User: How does this starting design, a 75-residue minibinder, sit on its target, a DUF3969 family protein?

Target: MITFENIQQLEKYTLMTMHGLFNQLKLGIISIENAEHTLFTPYMLETLSSLGVKDSIVDLIHKGTELEDFAAFNLSIEDTVTVCLQRTEELLKQYKNVEFNDKILINWRIIQEK

Starting design: GFTEEEQARYGGVLLALLPIEERLLALDDDDAFLAVLEAIAESSRGTESFDLVVDFLERKWDRFLRRLRRRRRRR

Structure prediction before any mutation:
């Protein structure tokens, strides 16, 4: 379990995660299905929205959920991923002063024994 | 799944829907978006792909409604 002290940490972590996913999709390293299992789900959309995450971030997750439709119609995802990646980077610049601490990982270390 | 011809046809439909969805979401006009989706469904009626096209359009509709409700809650 990962915990955040405030919503800005959650937003920054989400942006960092999707930045990695969009880069990996662009490079062909991760499949669309695995990116969906990581972040781009209707569950994650509703959860983050209900927590009050900024609409611009939720909209990027929504774009991530649409990538499967491109694959179904044999369309390239490259243009969509490139735009999403650029937008993610623009948003991340607004969070450069948001810092994390070691508490984000404490519960993860406890779970490893089990 | 879709044949190669169907992928090209409905791929073009998907691409055309992208700017329409964004505009109708901004205009808060779910009736217009539903009408567009229903027109696409009607054009596929009687084809072997009809069920697959309807499944795709239902996903587009569900996603659009979720986006619209989120925007309405935050305004």

Reply: It docks mainly through helices 1 and 3. Binder F2, Q7, Y10, L14 and F56 gather around target F73, while arginines along helix 3 follow a largely acidic surface from target D69 to D55. All structures and binding effects described here are computed predictions, with no laboratory measurement behind them.

User: What do the binder substitutions R66V and R74W do?

Reply: The variant ranks better and becomes the working design. In helix 3, R66 has no stable partner, whereas V66 rests against target L45 and E46. W74 keeps contact with target G52 but gives up a salt bridge to D55. The valine's packing may outweigh that loss, though neither substitution is isolated.

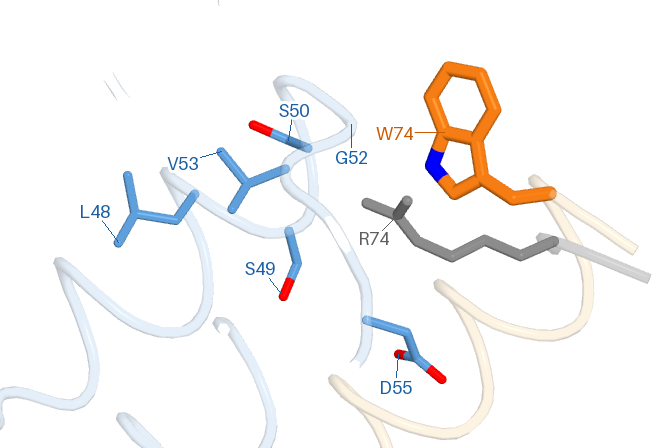
R74W near target S49, G52 and D55, with the old side chain gray, the new one orange and target residues blue. The close-ups each come from a single predicted structure, whose polar contacts are dashed; the text goes by what most predictions agree on, which may be fewer bonds.

User: What about L18R in helix 1?

Reply: Predicted affinity decreases, so L18 stays. The leucine only grazes target K63, E66 and F70, and the arginine variant cannot be placed reliably, leaving the cause unclear.

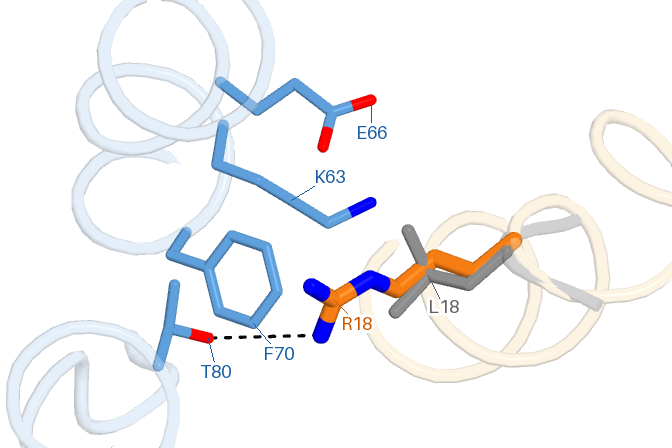
L18R beside target K63, E66 and F70.

User: And E21S with R63L?

Reply: This variant ranks far lower, with no dependable docking. Binder E21, in helix 1, hydrogen-bonds to target H62, while R63 hydrogen-bonds to target T65 and pairs with E68 and D69. Leucine cannot supply that charge, and serine may be too short.

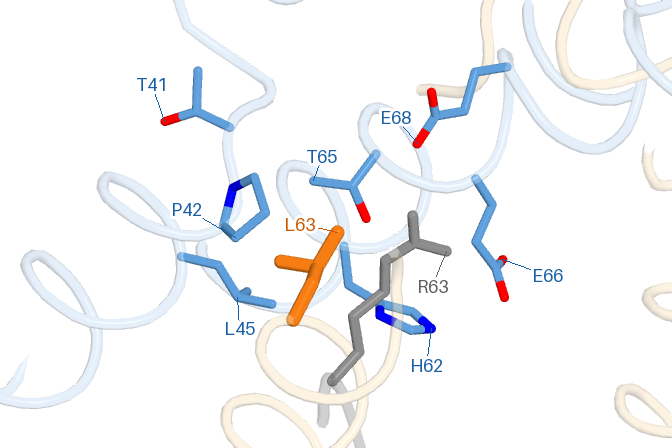
R63L overlaid on the working design's pose, near target H62, T65 and E68.

User: How do F56Y and R59D fare in helix 3?

Reply: They are expected to reduce affinity greatly, and the pose becomes uncertain. Binder F56 lies against target D69 and F73, and R59 forms salt bridges with target E68 and D69. Aspartate there plausibly turns attraction into repulsion.

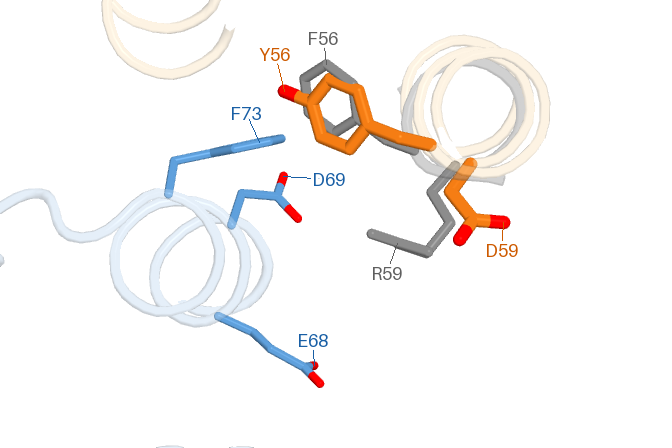
F56Y and R59D with target E68, D69 and F73.

User: What happens with L14F and E21L?

Reply: The pair ranks far worse and yields no trustworthy complex. In helix 1, L14 touches target D69, F70 and F73. Phenylalanine adds bulk there, while L21 cannot keep the hydrogen bond to target H62. This variant alone cannot separate the effects.

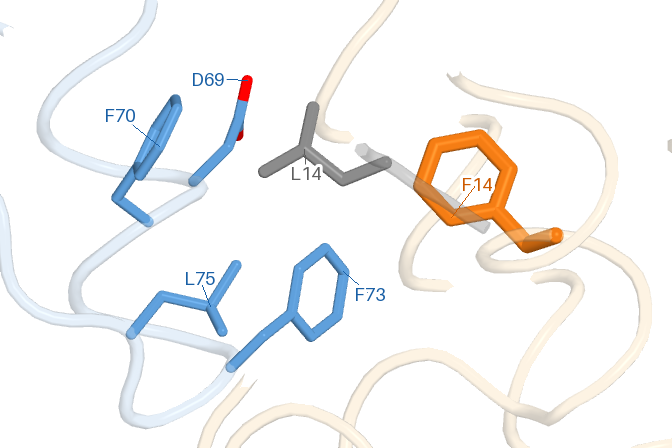
L14F superimposed on the working design's pose, among target D69, F70, F73 and L75.

User: And Y10M with R63M?

Reply: Predicted affinity decreases sharply, and the binder's placement is unresolved. The substitutions remove the helix 1 ring that meets target F73 and the charge that pairs with target E68 and D69. Flexible, neutral methionine probably replaces these poorly.

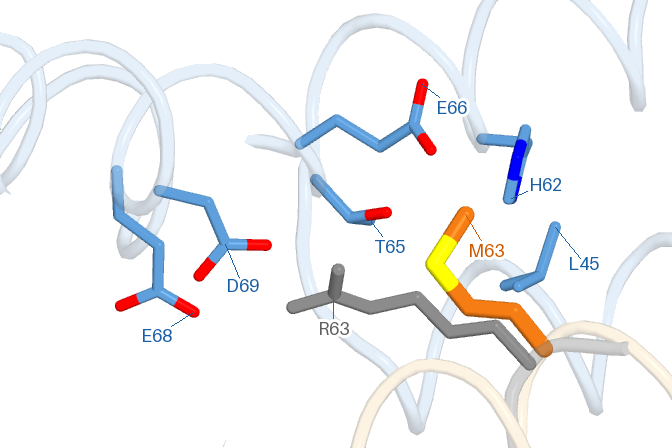
R63M laid onto the working design's pose, near target T65, E68 and D69.

User: What does L14F do alone?

Reply: It is expected to enhance affinity, and joins the working design. F14 keeps the contacts with target D69, F70 and F73 and also reaches L75, suggesting that the ring fills this hydrophobic patch better. That points to E21L as the liability in the earlier pair.

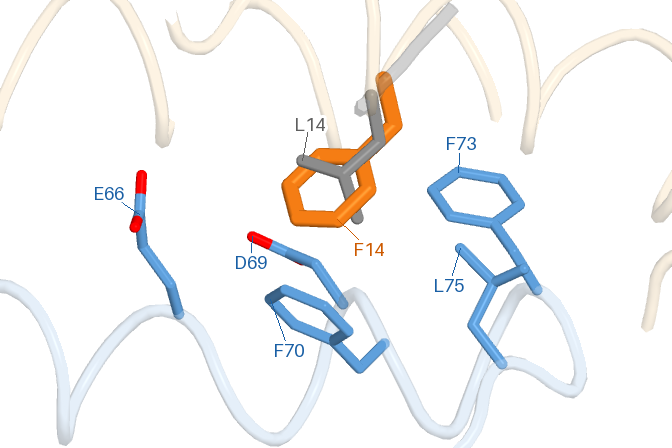
L14F against target D69, F70, F73 and L75.

User: How about Q7D with R63K?

Reply: That variant ranks far lower, without a reliable pose. Q7, in helix 1, hydrogen-bonds to the backbone of target A72, which aspartate may be unable to do. Lysine retains the charge of R63 but lacks its branched group for engaging target T65 and D69 together. Either loss could matter.

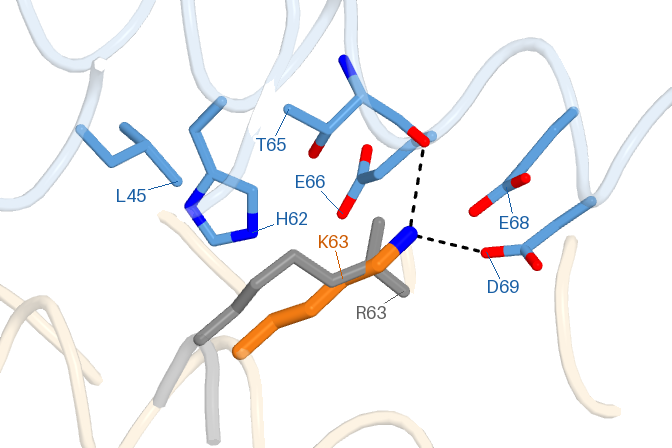
R63K near target H62, T65 and D69.

User: What follows from R59I and R70M?

Reply: Predicted affinity decreases greatly. I59 loses the salt bridges to target E68 and D69. Farther along helix 3, M70 lies against target S49, D55 and V58 but loses arginine's bonds to D55 and the V53 backbone. Removing positive charge from this acidic interface is a likely cost.

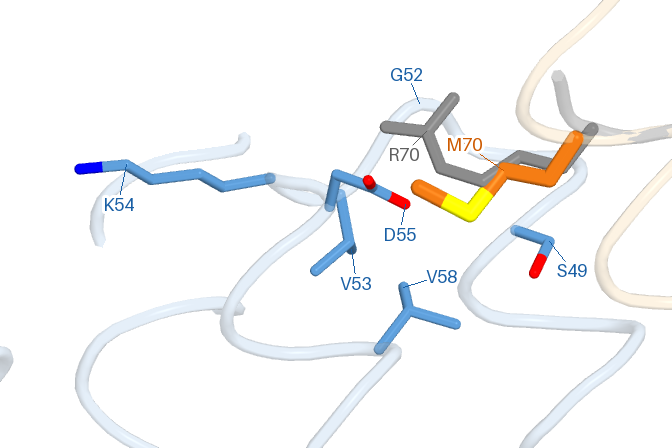
R70M beside target S49, D55 and V58.

User: And F14Y with R67V?

Reply: The variant ranks worse. Y14 no longer reaches target L75, and V67 in helix 3 still touches target H62 but drops the salt bridge to D59. Binder R71 picks up that aspartate, apparently without making up the difference.

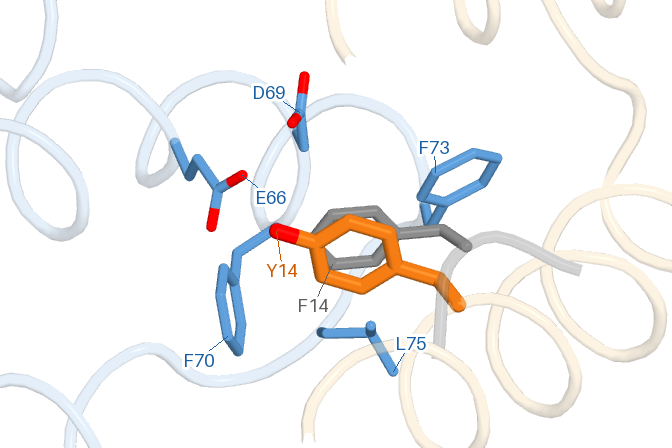
F14Y among target F70, F73 and L75.

User: What do R70N and W74G do?

Reply: Predicted affinity is essentially unchanged, and neither is kept. N70 replaces the salt bridge to target D55 with a hydrogen bond, while G74 lets go of target S49 and G52. The tryptophan therefore seems dispensable.

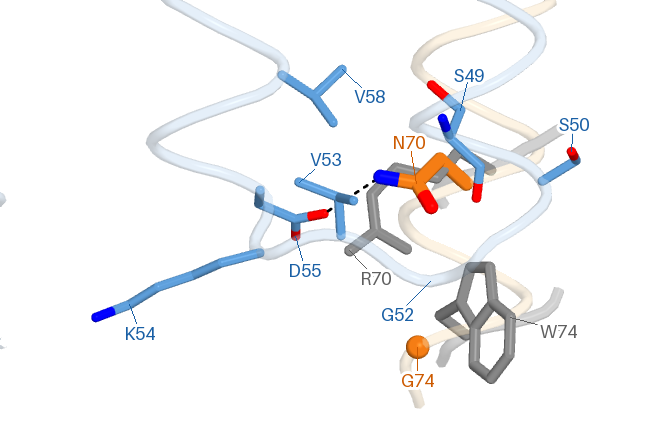
R70N and W74G near target S49, G52 and D55.

User: What about E21S with R70I?

Reply: Together they rank far worse, and the docking is uncertain. They remove the glutamate that bonds to target H62 and the arginine that pairs with target D55, so either could be responsible.

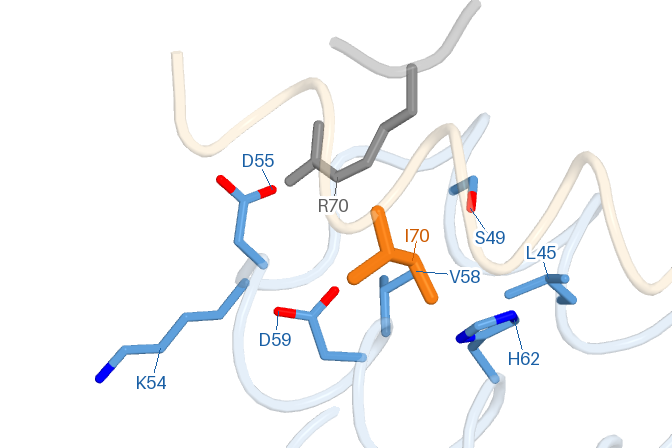
R70I overlaid on the working design's pose, near target S49, D55 and V58.

User: And E21S with W74R?

Reply: This pair is expected to reduce affinity severely, again with no credible pose. Position 74 gives up the tryptophan against target G52 but merely regains its starting residue, so suspicion falls on losing binder E21.

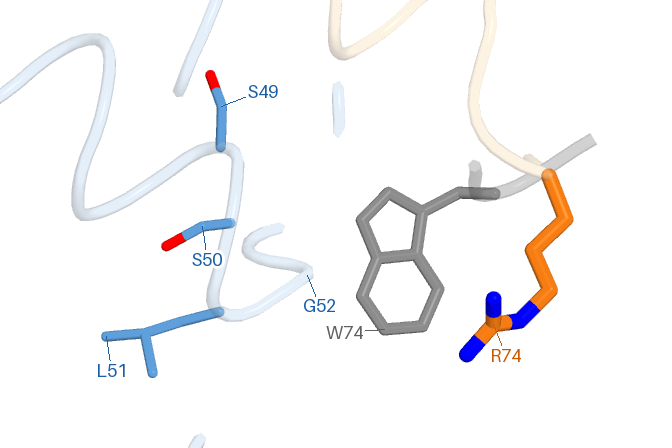
W74R superimposed on the working design's pose, beside target S49 and G52.

User: How does W74R fare with F2Y?

Reply: The variant ranks higher, and both substitutions are carried forward. R74 trades contacts with target S49 and G52 for a salt bridge to D55, while Y2, in a binder loop, touches target F73 as F2 does. The charge pair may help, though its share is not isolated. This further implicates E21S in the previous variant.

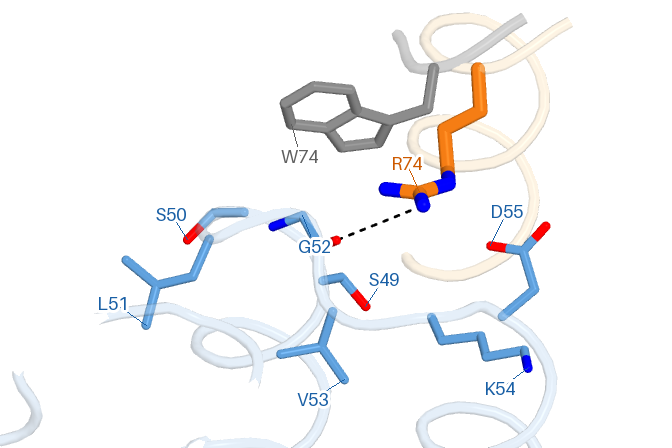
W74R with target S49, G52 and D55.

User: What happens with K60Q and R70I?

Reply: Predicted affinity increases, and both enter the working design. In helix 3, Q60 exchanges a salt bridge to target E66 for a hydrogen bond to D69. I70 leaves target V53 and D55 to nestle against L45, E46 and S49, and binder R73 gains a salt bridge to target E46. With R74 already pairing with target D55, position 70 may be free to serve as a hydrophobic contact.

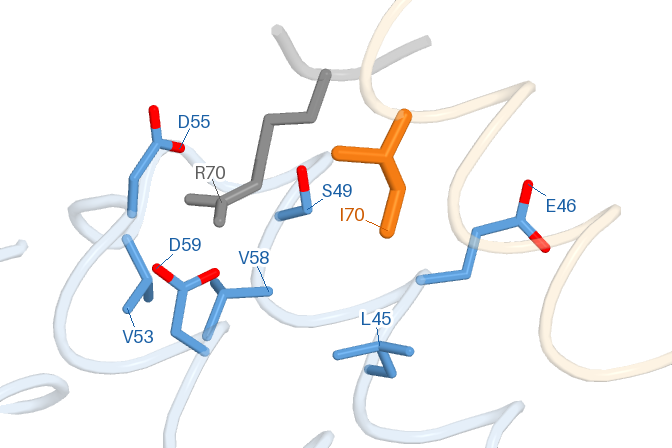
R70I near target L45, E46, S49 and D55.

User: Does D62E change anything?

Reply: It ranks about the same and is not adopted. Binder D62, in helix 3, has no lasting contact. The longer glutamate reaches target P42, apparently to little effect.

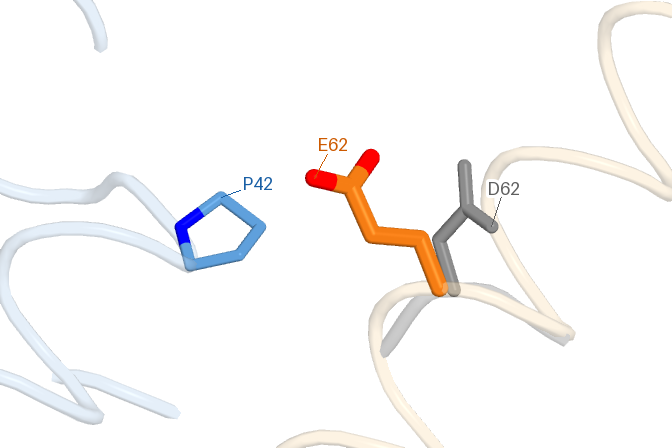
D62E beside target P42.

User: And D30E with L65R?

Reply: Predicted affinity holds roughly level, so the working design stands. These positions, in helices 2 and 3, do not engage the target before or after, and the contacts gained and lost elsewhere may offset each other.

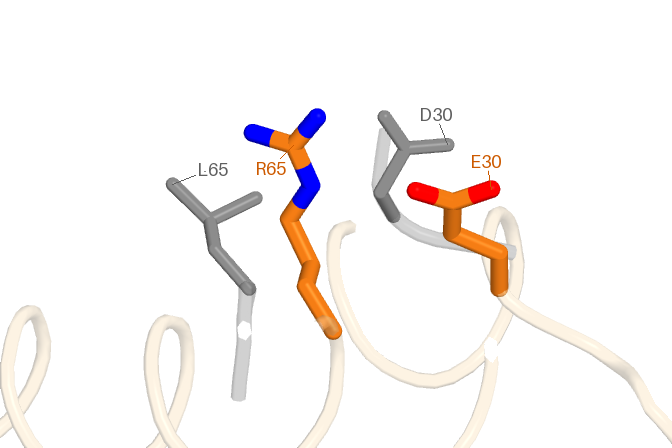
D30E and L65R, with no target residue near enough to show.

User: What about L18R together with D62E?

Reply: The ranking barely moves, and neither is kept. R18 forms a salt bridge with target E66, which leucine only brushes, and E62 meets target P42. L18R alone ranks worse in an earlier design, so its effect seems to depend on the surrounding sequence.

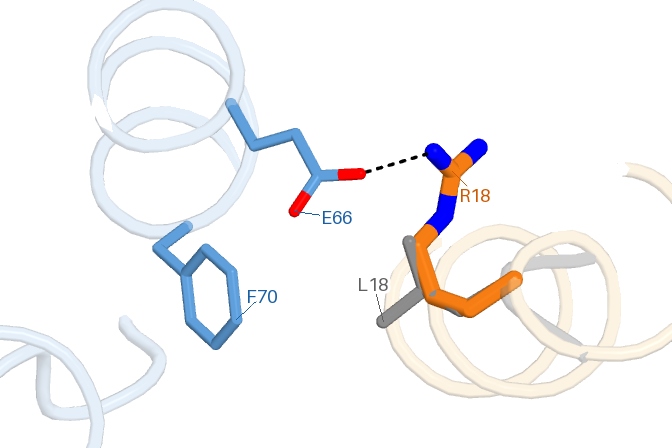
L18R next to target E66 and F70.

User: How do L15I and L18N fare?

Reply: They rank far lower, with no settled binding mode. Binder L15 rests on target F70 and L75, with L18 at the edge of that patch. Altered branching and a polar asparagine could disturb this packing or helix 1 itself.

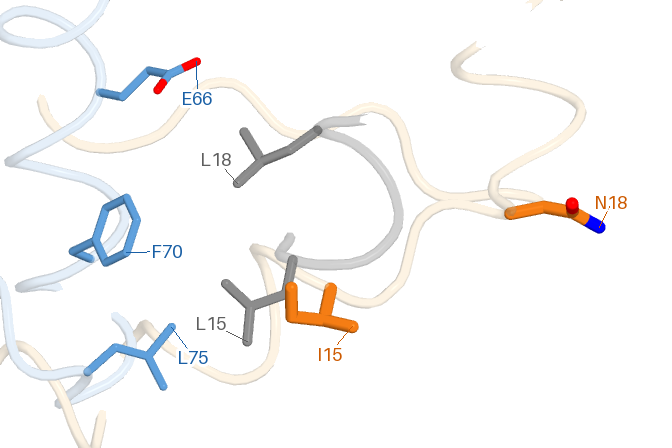
L15I and L18N laid onto the working design's pose, near target E66, F70 and L75.

User: Which design is best overall?

Reply: The one carrying F2Y, L14F, K60Q, R66V and R70I, with position 74 back to arginine. It ranks far better than the start, and its predicted interface is confident.

Final design: GYTEEEQARYGGVFLALLPIEERLLALDDDDAFLAVLEAIAESSRGTESFDLVVDFLERQWDRFLVRLRIRRRRR

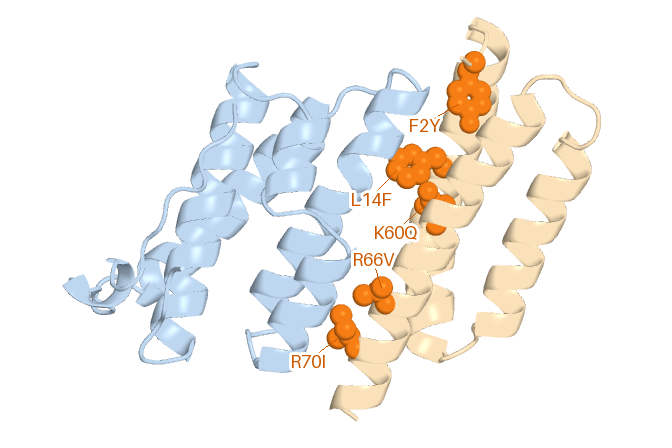
The final complex, with the target pale blue, the binder pale orange and side chains that differ from the start as orange spheres.

User: What does this target want from a binder?

Reply: The predictions favor aromatic and hydrophobic side chains around target F70, F73 and L75, supplied by binder Y2, Y10, F14, L15 and F56, with Q7 bonding to the nearby target backbone. Phenylalanine at 14 is the only gain shown by a substitution on its own.

They also favor arginines facing the target's acids: binder R59 and R63 at the E68 and D69 patch, R69 and R73 at E46, and R74 at D55. Near target L45, the preferred design has branched hydrophobic residues, V66 and I70, and at binder position 60 a neutral hydrogen-bonding glutamine suffices.

The predictions argue against replacing binder R59, R63 or E21, or changing L15 and L18 together. Every such variant ranks far worse, though each carries paired substitutions. The contacts do not fully explain E21, which sits near the like-charged target E66 and lacks its hydrogen bond to H62 in the final design. Extra contacts from binder positions 18 and 62 bring no predicted gain.